Scientist: The target is a VOC domain-containing protein from Alphaproteobacteria.

Target sequence: MGTRRAMPVLQVSDVRASAAFYERAGFYCGGQWAEDEDVFFAIVQRGEVTLGLQLLREPLRVNTHWAAYIYVDDAEALRQEFTEAGLSPTEMNRPQHYGCIDFDIRDPDGHLIAFGQSLDPTPGPGLGPNQGKG

Starting minibinder: MRYRLIFTDPAGNVIASIEIIYDSDTGDFDITVVVDDDGDVTERRYSARSLEELAEIMAEVRPLFPLGELFDAFHARIVETLSQ

The two are predicted to dock like this:
């Protein structure tokens, strides 16, 4: 018995526009909550990752840092995909500490979403986390 | 007033949905639930004449939805909106 998965929920000014942005990022919109013609909440998914998009008609408060950090299998390939999709990802951050390379995209409301790949530290023995065997 | 909660797969097929139409003139709710049961899409219809009757229906259909917490938030929003 334990925790399972998290779904970061982002407050957005226009749910339809935000969903369209994440669809360019390869997510699909698999859930919607609407009242008449207004969409108040959407769920966008890519693989095992889900993001909630919640309508807030008031001025938004956006984190000065990442709203979400998403672990991916191949950050360089994904960054290339996002570049080709016109999402203007940041340059790859390599390695900041042991363990990850990552880049960001910024959505229409200014939410910063990071995509990171865990890597073994290289160089040299003794420069990173315990590598386990050998 | 029309409240909709819809879940679809990537191909656009409905997994589960609920549509609630509130008639402010009569105070009645018309509820339509669509469920994909192993490729067999079925429709269930309900009527309610109060928020209390709506709550009984929502409790009955809640297990059909993949994200129960979101379903509960959807129901709570309707209650909040119509109670104010």
């Amino acid at each position: 018995m334990g925790t399972r998965r998290a779904m970061p929920v982002l407050q957005v000014s226009d749910v339809r526009a935000s969903a369209a942005f994440y669809e360019r990022a390869g997510f699909y919109c698999g859930g919607q909550w609407a009242e008449d013609e207004d969409v108040f909440f959407a769920i966008v998914q890519r693989g095992e990752v889900t993001l909630g998009l919640q309508l807030l008609r008031e001025p938004l408060r956006v984190n000065t840092h990442w709203a979400a950090y998403i672990y991916v299998d191949d950050a360089e390939a994904l960054r290339q995909e996002f570049t080709e999709a016109g999402l203007s990802p940041t340059e790859m951050n390599r390695p900041q500490h042991y363990g990850c390379i990552d880049f960001d995209i910024r959505d229409p409301d200014g939410h910063l979403i990071a995509f990171g790949q865990s890597l073994d530290p290289t160089p040299g023995p003794g420069l990173g986390p315990n590598q386990g065997k050998g | 007033m029309r409240y909709r909660l819809i879940f679809t797969d990537p191909a656009g097929n409905v997994i589960a949905s609920i549509e609630i139409i509130y008639d402010s003139d009569t105070g009645d709710f018309d509820i339509t639930v669509v469920v994909d049961d192993d490729g067999d899409v079925t429709e269930r219809r309900y009527s309610a004449r109060s928020l209390e009757e709506l709550a009984e229906i929502m409790a009955e259909v809640r297990p059909l939805f993949p994200l129960g917490e979101l379903f509960d938030a959807f129901h709570a929003r309707i209650v909040e909106t119509l109670s104010q």

Colleague: Every structure and every effect on binding here is a model's prediction, and none has been measured.

Scientist: Tell me if Leu67Met compromises binding.

Colleague: No, predicted binding is intact. In a binder loop, Leu67 only grazes the target's Ile43. The longer, flexible methionine rests against it more fully, but brings no clear benefit, so the starting design remains the current lead.

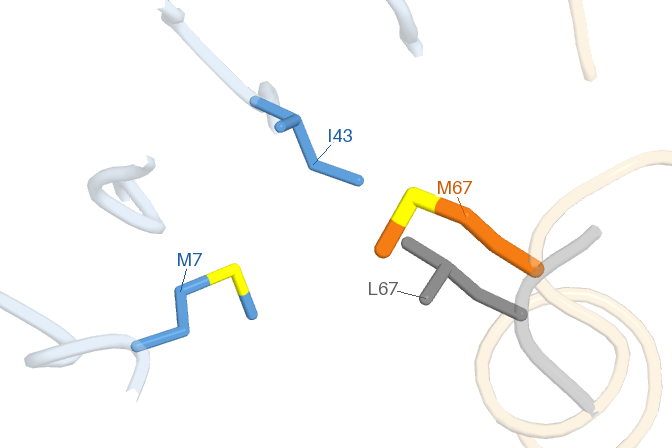
Leu67Met beside the target's Met7 and Ile43, with the old side chain gray, the new one orange and target residues blue. Dashes in these pictures mark polar contacts in a single prediction; the description keeps to bonds found in a majority of the models.

Scientist: What happens to binding in the Asp9Gly variant?

Colleague: It is predicted to stay put. Asp9, in the loop after the binder's first strand, hardly reaches the target's Tyr28, and the same goes for glycine. The acidic side chain seems dispensable, and the lead is unchanged.

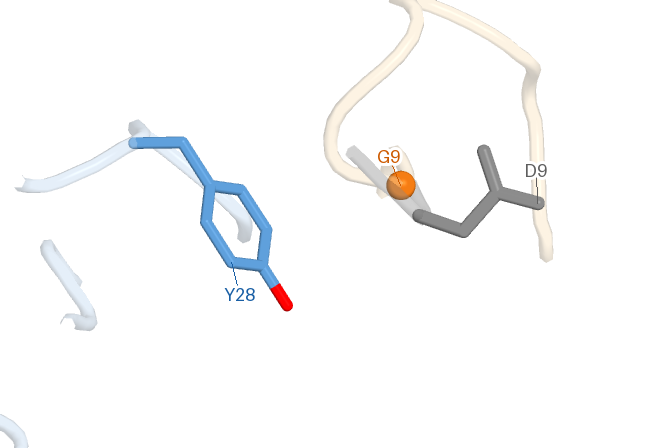
Asp9Gly near the target's Tyr28.

Scientist: Is binding impaired by Thr8Trp?

Colleague: Not at all; the model has it enhanced. Thr8, on the first strand, makes a backbone hydrogen bond with the target's Gly30. Tryptophan keeps that bond and lays its rings over the target's Cys29, Gly31 and Gln32. Glycine has no side chain, which probably leaves room for a broad, flat group to cover the strand. This variant becomes the current lead.

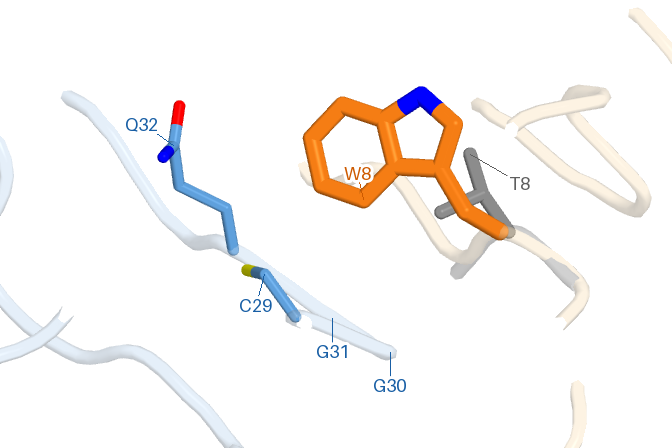
Thr8Trp with the target's Cys29, Gly30, Gly31 and Gln32.

Scientist: Would the Arg4Glu variant bind better or worse than the current lead?

Colleague: Neither; it is expected to bind about the same. This first-strand position bonds backbone to backbone with the target's Ala34 whether it carries arginine or glutamate, which may be why reversing the charge matters so little. Arg4 stays.

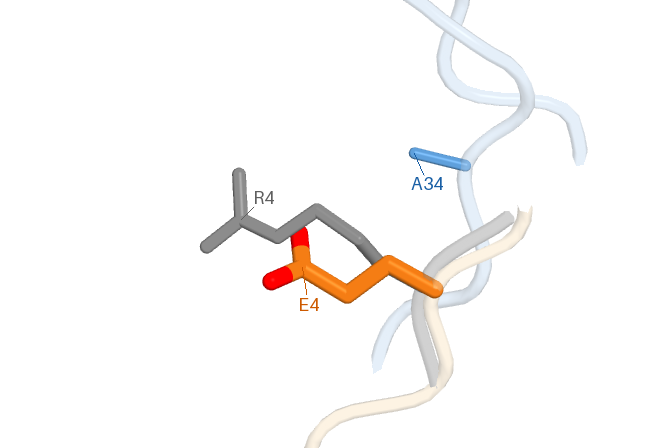
Arg4Glu beside the target's Ala34.

Scientist: If Tyr3Ile + Leu5Ile + Phe7Tyr were made, would you call the result a stronger or weaker binder?

Colleague: Weaker, by prediction. All three sit on the first strand. Tyr3 lies against the target's Glu35, whereas isoleucine only skims Trp33, Ala34 and Glu35. Ile5 meets the target's Trp33 as leucine does, but Tyr7 trades phenylalanine's contact with Gly31 for glancing ones with Gly30, Gly31 and Ile43. The binder's Ala73 also loses touch with Trp33. The fit seems looser, though no single mutation can be blamed, and the lead stands.

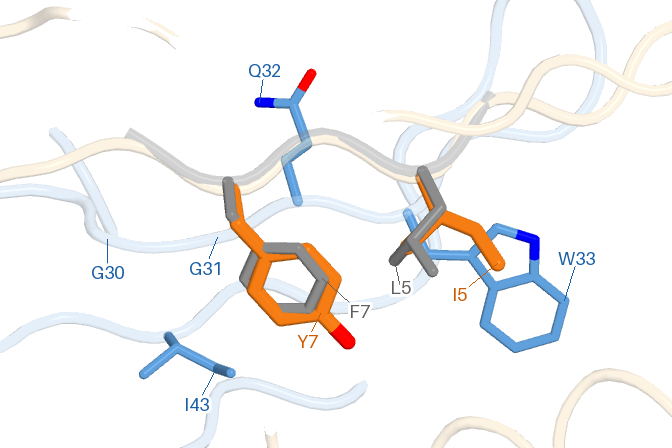
Leu5Ile and Phe7Tyr with the target's Gly30, Gly31, Gln32, Trp33 and Ile43.

Scientist: Should Tyr3Trp + Arg4Tyr + Phe74Tyr go into the affinity-maturation round?

Colleague: No; the set is predicted to undermine binding. Trp3 still lies against the target's Glu35, and Tyr4 keeps the backbone bond to Ala34 while adding side-chain contact with Gln32 and Ala34. On the binder's second helix, Tyr74 meets the target's Trp33 just as phenylalanine does. These contacts don't explain the decline.

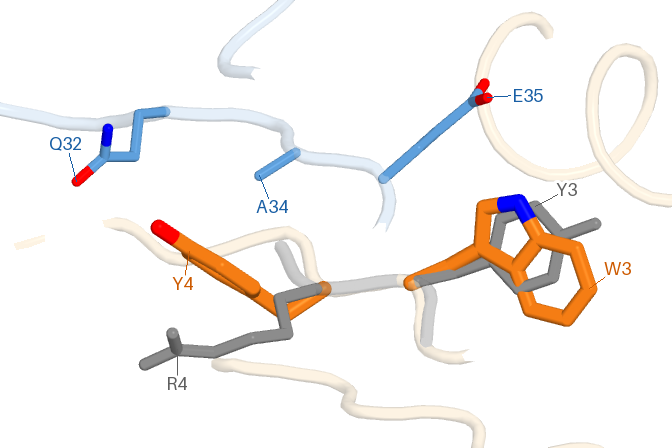
Tyr3Trp and Arg4Tyr with the target's Gln32, Ala34 and Glu35.

Scientist: Tell me if Arg2Val compromises binding.

Colleague: No, modelled binding holds. Arg2, early in the first strand, hydrogen-bonds through its backbone to the target's Asp36 and forms a salt bridge with Glu37. Valine preserves the backbone bonds and gives up the bridge, which therefore seems to contribute little. With nothing gained, the lead keeps Arg2.

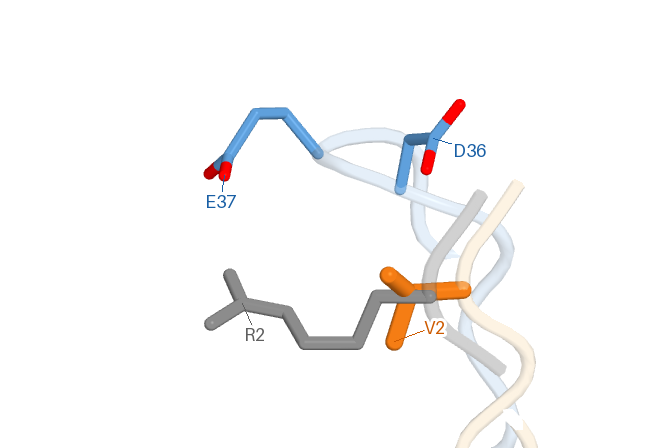
Arg2Val beside the target's Asp36 and Glu37.

Scientist: What happens to binding in the Asp9Glu variant?

Colleague: It is predicted to fall sharply. Asp9 only brushes the target's Tyr28, yet with glutamate the model cannot place the binder reliably, so there are no new contacts to interpret. Since glycine is tolerated, the longer side chain may not suit this loop, but that is a guess. Asp9 stays.

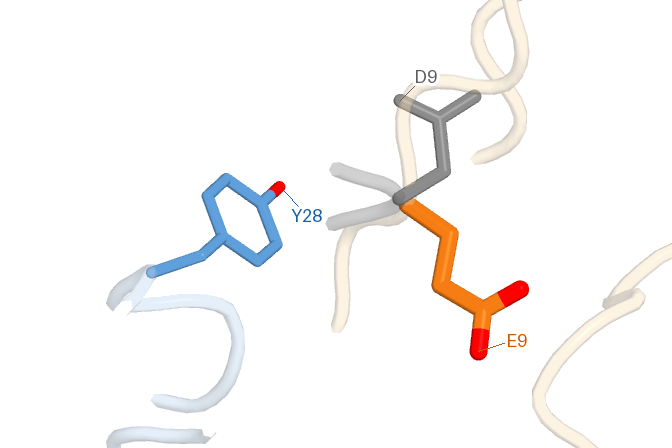
Asp9Glu with the target's Tyr28.

Scientist: Is binding impaired by Arg2Trp + Phe74Tyr + Arg77Gln?

Colleague: Yes, badly impaired in the prediction. Trp2 keeps the backbone bonds to the target's Asp36 but loses the Glu37 salt bridge, and Tyr74 still meets Trp33. On the second helix, Arg77 touches the target's Trp33, Glu35 and Phe40 and pairs its charge with Glu35; the shorter, neutral glutamine retains only Trp33. The binder's Leu70 and Ala73 also come away from Trp33. A loosened helix is a plausible cause, though no mutation is isolated. The set is dropped.

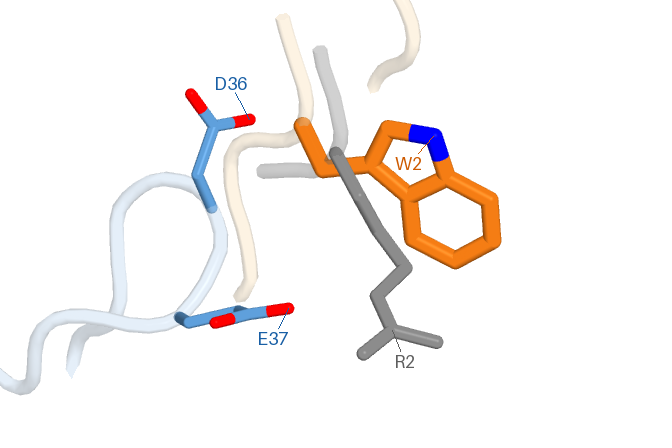
Arg2Trp beside the target's Asp36 and Glu37.

Scientist: Would the Ala73Met + Phe74Leu + Thr81Lys variant bind better or worse than the current lead?

Colleague: Far better, according to the model. All three lie on the second helix. Ala73 and Phe74 each contact the target's Trp33; Met73 now reaches Phe41 as well, and Leu74 reaches Phe40. Thr81 has no lasting contact, whereas lysine lies along the target's Glu35 and forms a salt bridge with it.

The neighbours adjust too. The binder's Tyr3 gains a hydrogen bond to Glu35, Phe7 meets Trp33, and Leu70 picks up the target's Met7 while leaving Phe41. Arg77 leaves Trp33. Nonaromatic hydrophobic side chains probably fit well among these rings while lysine complements the acid, but the credit belongs to the set. It becomes the current lead.

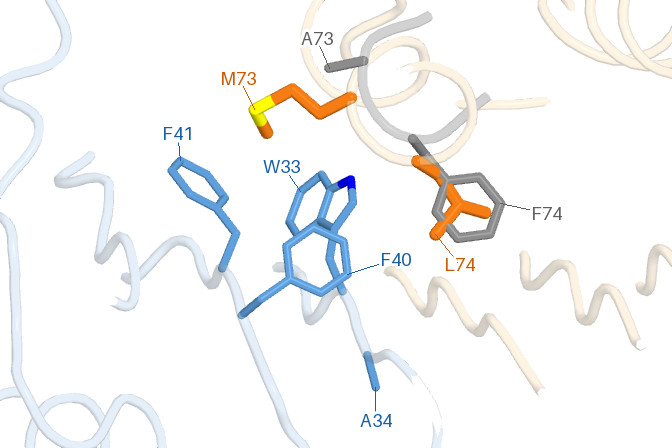
Ala73Met and Phe74Leu with the target's Trp33, Ala34, Phe40 and Phe41.

Scientist: If Arg4Glu + Phe71Leu + Leu74Phe were made, would you call the result stronger or weaker?

Colleague: Much weaker, as computed. Glu4 keeps the backbone bond to the target's Ala34. On the helix, Leu71 loses phenylalanine's faint touch on the target's Trp33, and Phe74 keeps Trp33 but lets go of Phe40. The neighbours revert: Leu70 returns from the target's Met7 to Phe41, Arg77 returns to Trp33, Phe7 leaves it, and Tyr3 loses its hydrogen bond to Glu35. The helix mutations are the likelier cause, since Arg4Glu alone was neutral earlier. The lead stands.

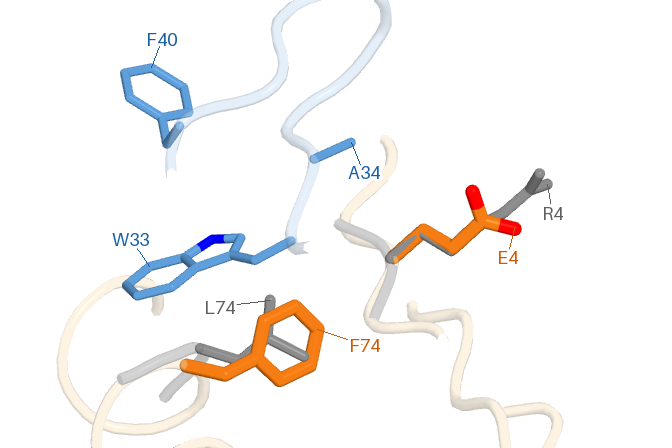
Arg4Glu and Leu74Phe with the target's Trp33, Ala34 and Phe40.

Scientist: Should Tyr3His go into the next round?

Colleague: No; it seems to undermine predicted binding severely. Histidine still lies against the target's Glu35 but lacks tyrosine's hydrogen bond to it. The binder's Phe7 loses Trp33, and Leu70 loses both its Met7 contact and a backbone hydrogen bond to Trp33. New contacts from Leu67 to the target's Ile43, Leu70 to Phe41 and Arg77 to Trp33 don't compensate. This single mutation suggests that tyrosine's reach and hydroxyl help hold the whole arrangement.

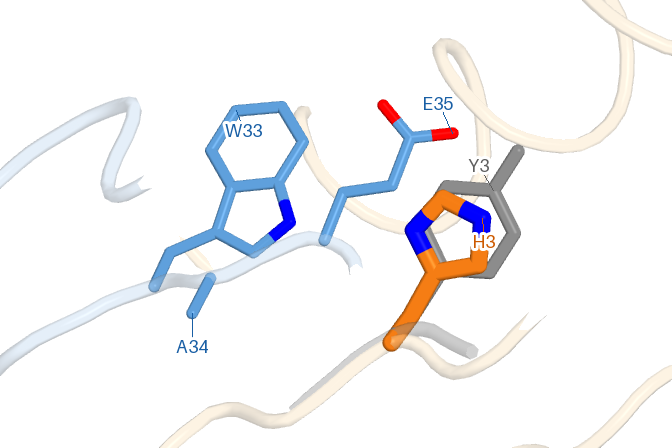
Tyr3His with the target's Trp33, Ala34 and Glu35.

Scientist: Tell me if Tyr3Phe + Arg4Glu + Leu74Phe compromises binding.

Colleague: Yes, predicted binding is heavily compromised. Phe3 rests on the target's Glu35 but has no hydroxyl to bond with it. Glu4 keeps its backbone bond to Ala34, and Phe74 again holds Trp33 without Phe40. The binder's Phe7, Leu70 and Arg77 shift as they do with histidine at position 3. Either new phenylalanine could be responsible, and the lead is unchanged.

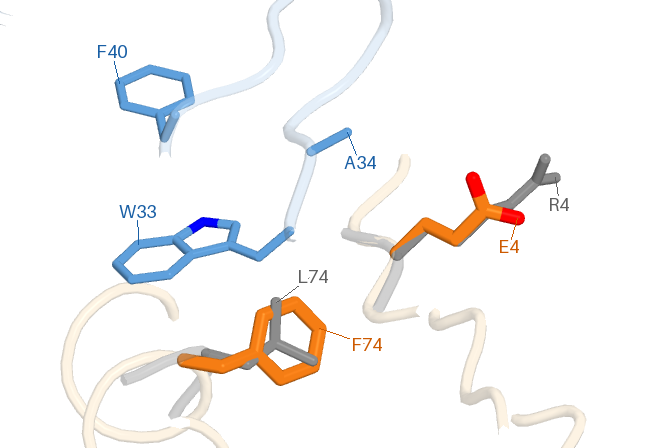
Arg4Glu and Leu74Phe beside the target's Trp33, Ala34 and Phe40.

Scientist: What happens to binding with Arg4Glu alone in the current lead?

Colleague: It likely stays put, going by the model. The backbone bond to the target's Ala34 survives again. That points to the accompanying mutations as the trouble in the two combinations containing it. Arg4 stays.

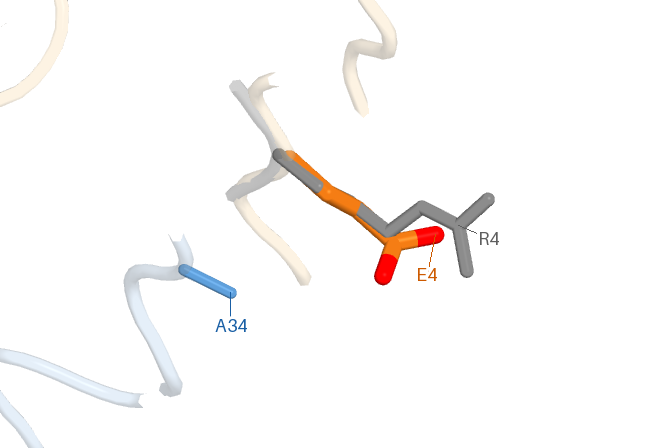
Arg4Glu with the target's Ala34.

Scientist: Is binding impaired by Met1Arg?

Colleague: Yes, the prediction has it impaired. Met1, at the start of the first strand, only grazes the target's Glu35 and Asp36. Arginine forms salt bridges with both, but the binder's Tyr3 loses its hydrogen bond to Glu35, and Leu70 loses the target's Met7. Arginine may compete for an acid that is already well partnered. Met1 stays.

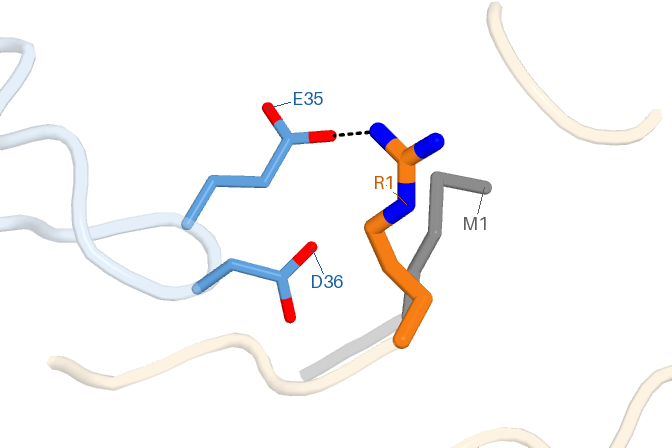
Met1Arg with the target's Glu35 and Asp36.

Scientist: Would the Asp9Asn variant bind better or worse than the current lead?

Colleague: Neither; predicted binding is about the same. Asparagine, similar in size but uncharged, brushes the target's Tyr28 as lightly as aspartate does. As with glycine, the loop seems not to need the charge. The lead stands.

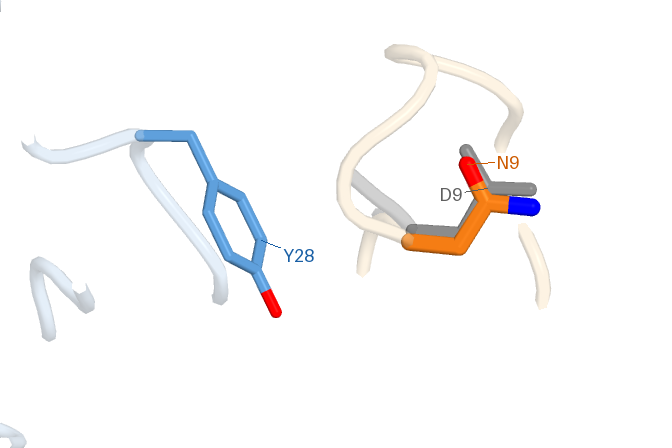
Asp9Asn near the target's Tyr28.

Scientist: If Tyr3Gln + Phe7Tyr + Leu74Asn were made, would you call the result stronger or weaker?

Colleague: Far weaker, in the model. Gln3 keeps both the contact and the hydrogen bond with the target's Glu35. Tyr7, however, leaves Trp33 and only skims Gly30 and Gly31, while Asn74 keeps Trp33 but loses Phe40. The binder's Leu70 also loses its backbone bond to Trp33. Polar groups may suit this aromatic patch poorly, and the Glu35 bond is apparently not enough by itself. The set is dropped.

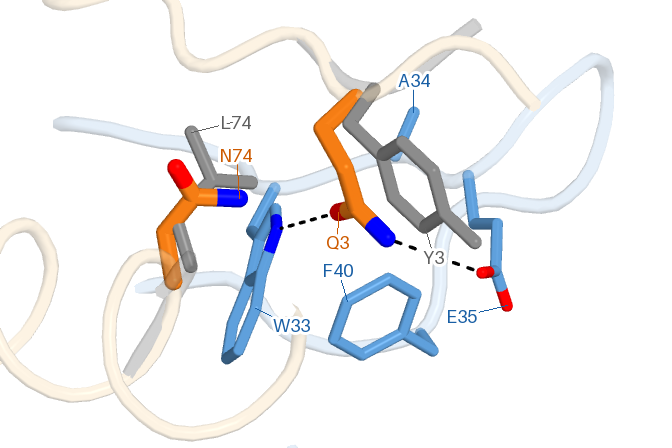
Tyr3Gln and Leu74Asn with the target's Trp33, Ala34, Glu35 and Phe40.

Scientist: Which design comes out best overall?

Colleague: The one carrying Thr8Trp + Ala73Met + Phe74Leu + Thr81Lys. It is predicted to bind far better than the start, with a confidently modelled interface.

Final sequence: MRYRLIFWDPAGNVIASIEIIYDSDTGDFDITVVVDDDGDVTERRYSARSLEELAEIMAEVRPLFPLGELFDMLHARIVEKLSQ

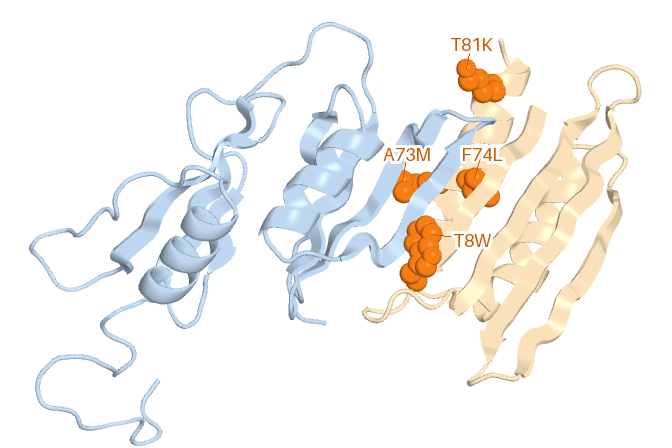
The final complex, with the target pale blue, the binder pale orange and side chains that differ from the start as orange spheres.

Scientist: So what does this target want from a binder?

Colleague: The predictions favor a strand that pairs with the target's backbone, binder positions 2, 4, 6 and 8 bonding to Asp36, Ala34, Gln32 and Gly30. Side chains at 2 and 4 have some freedom, while 8 benefits from tryptophan's broad rings.

They also favor hydrophobic side chains around the target's Trp33: the binder's Leu5, Phe7, Leu70, Met73 and Leu74, with the last two extending to Phe41 and Phe40. The target's Glu35 is best served by the binder's Tyr3 hydroxyl together with positive charges from Arg77 and Lys81, although the helix residues are only ever changed in groups.

Avoid histidine at 3, arginine at 1 and glutamate at 9, each unfavorable alone. Be wary of tyrosine at 7, glutamine at 77, and aromatic or polar replacements for Leu74, which fare poorly in combinations. An added contact or salt bridge seems worthwhile only if the arrangement around Trp33 and Glu35 survives it.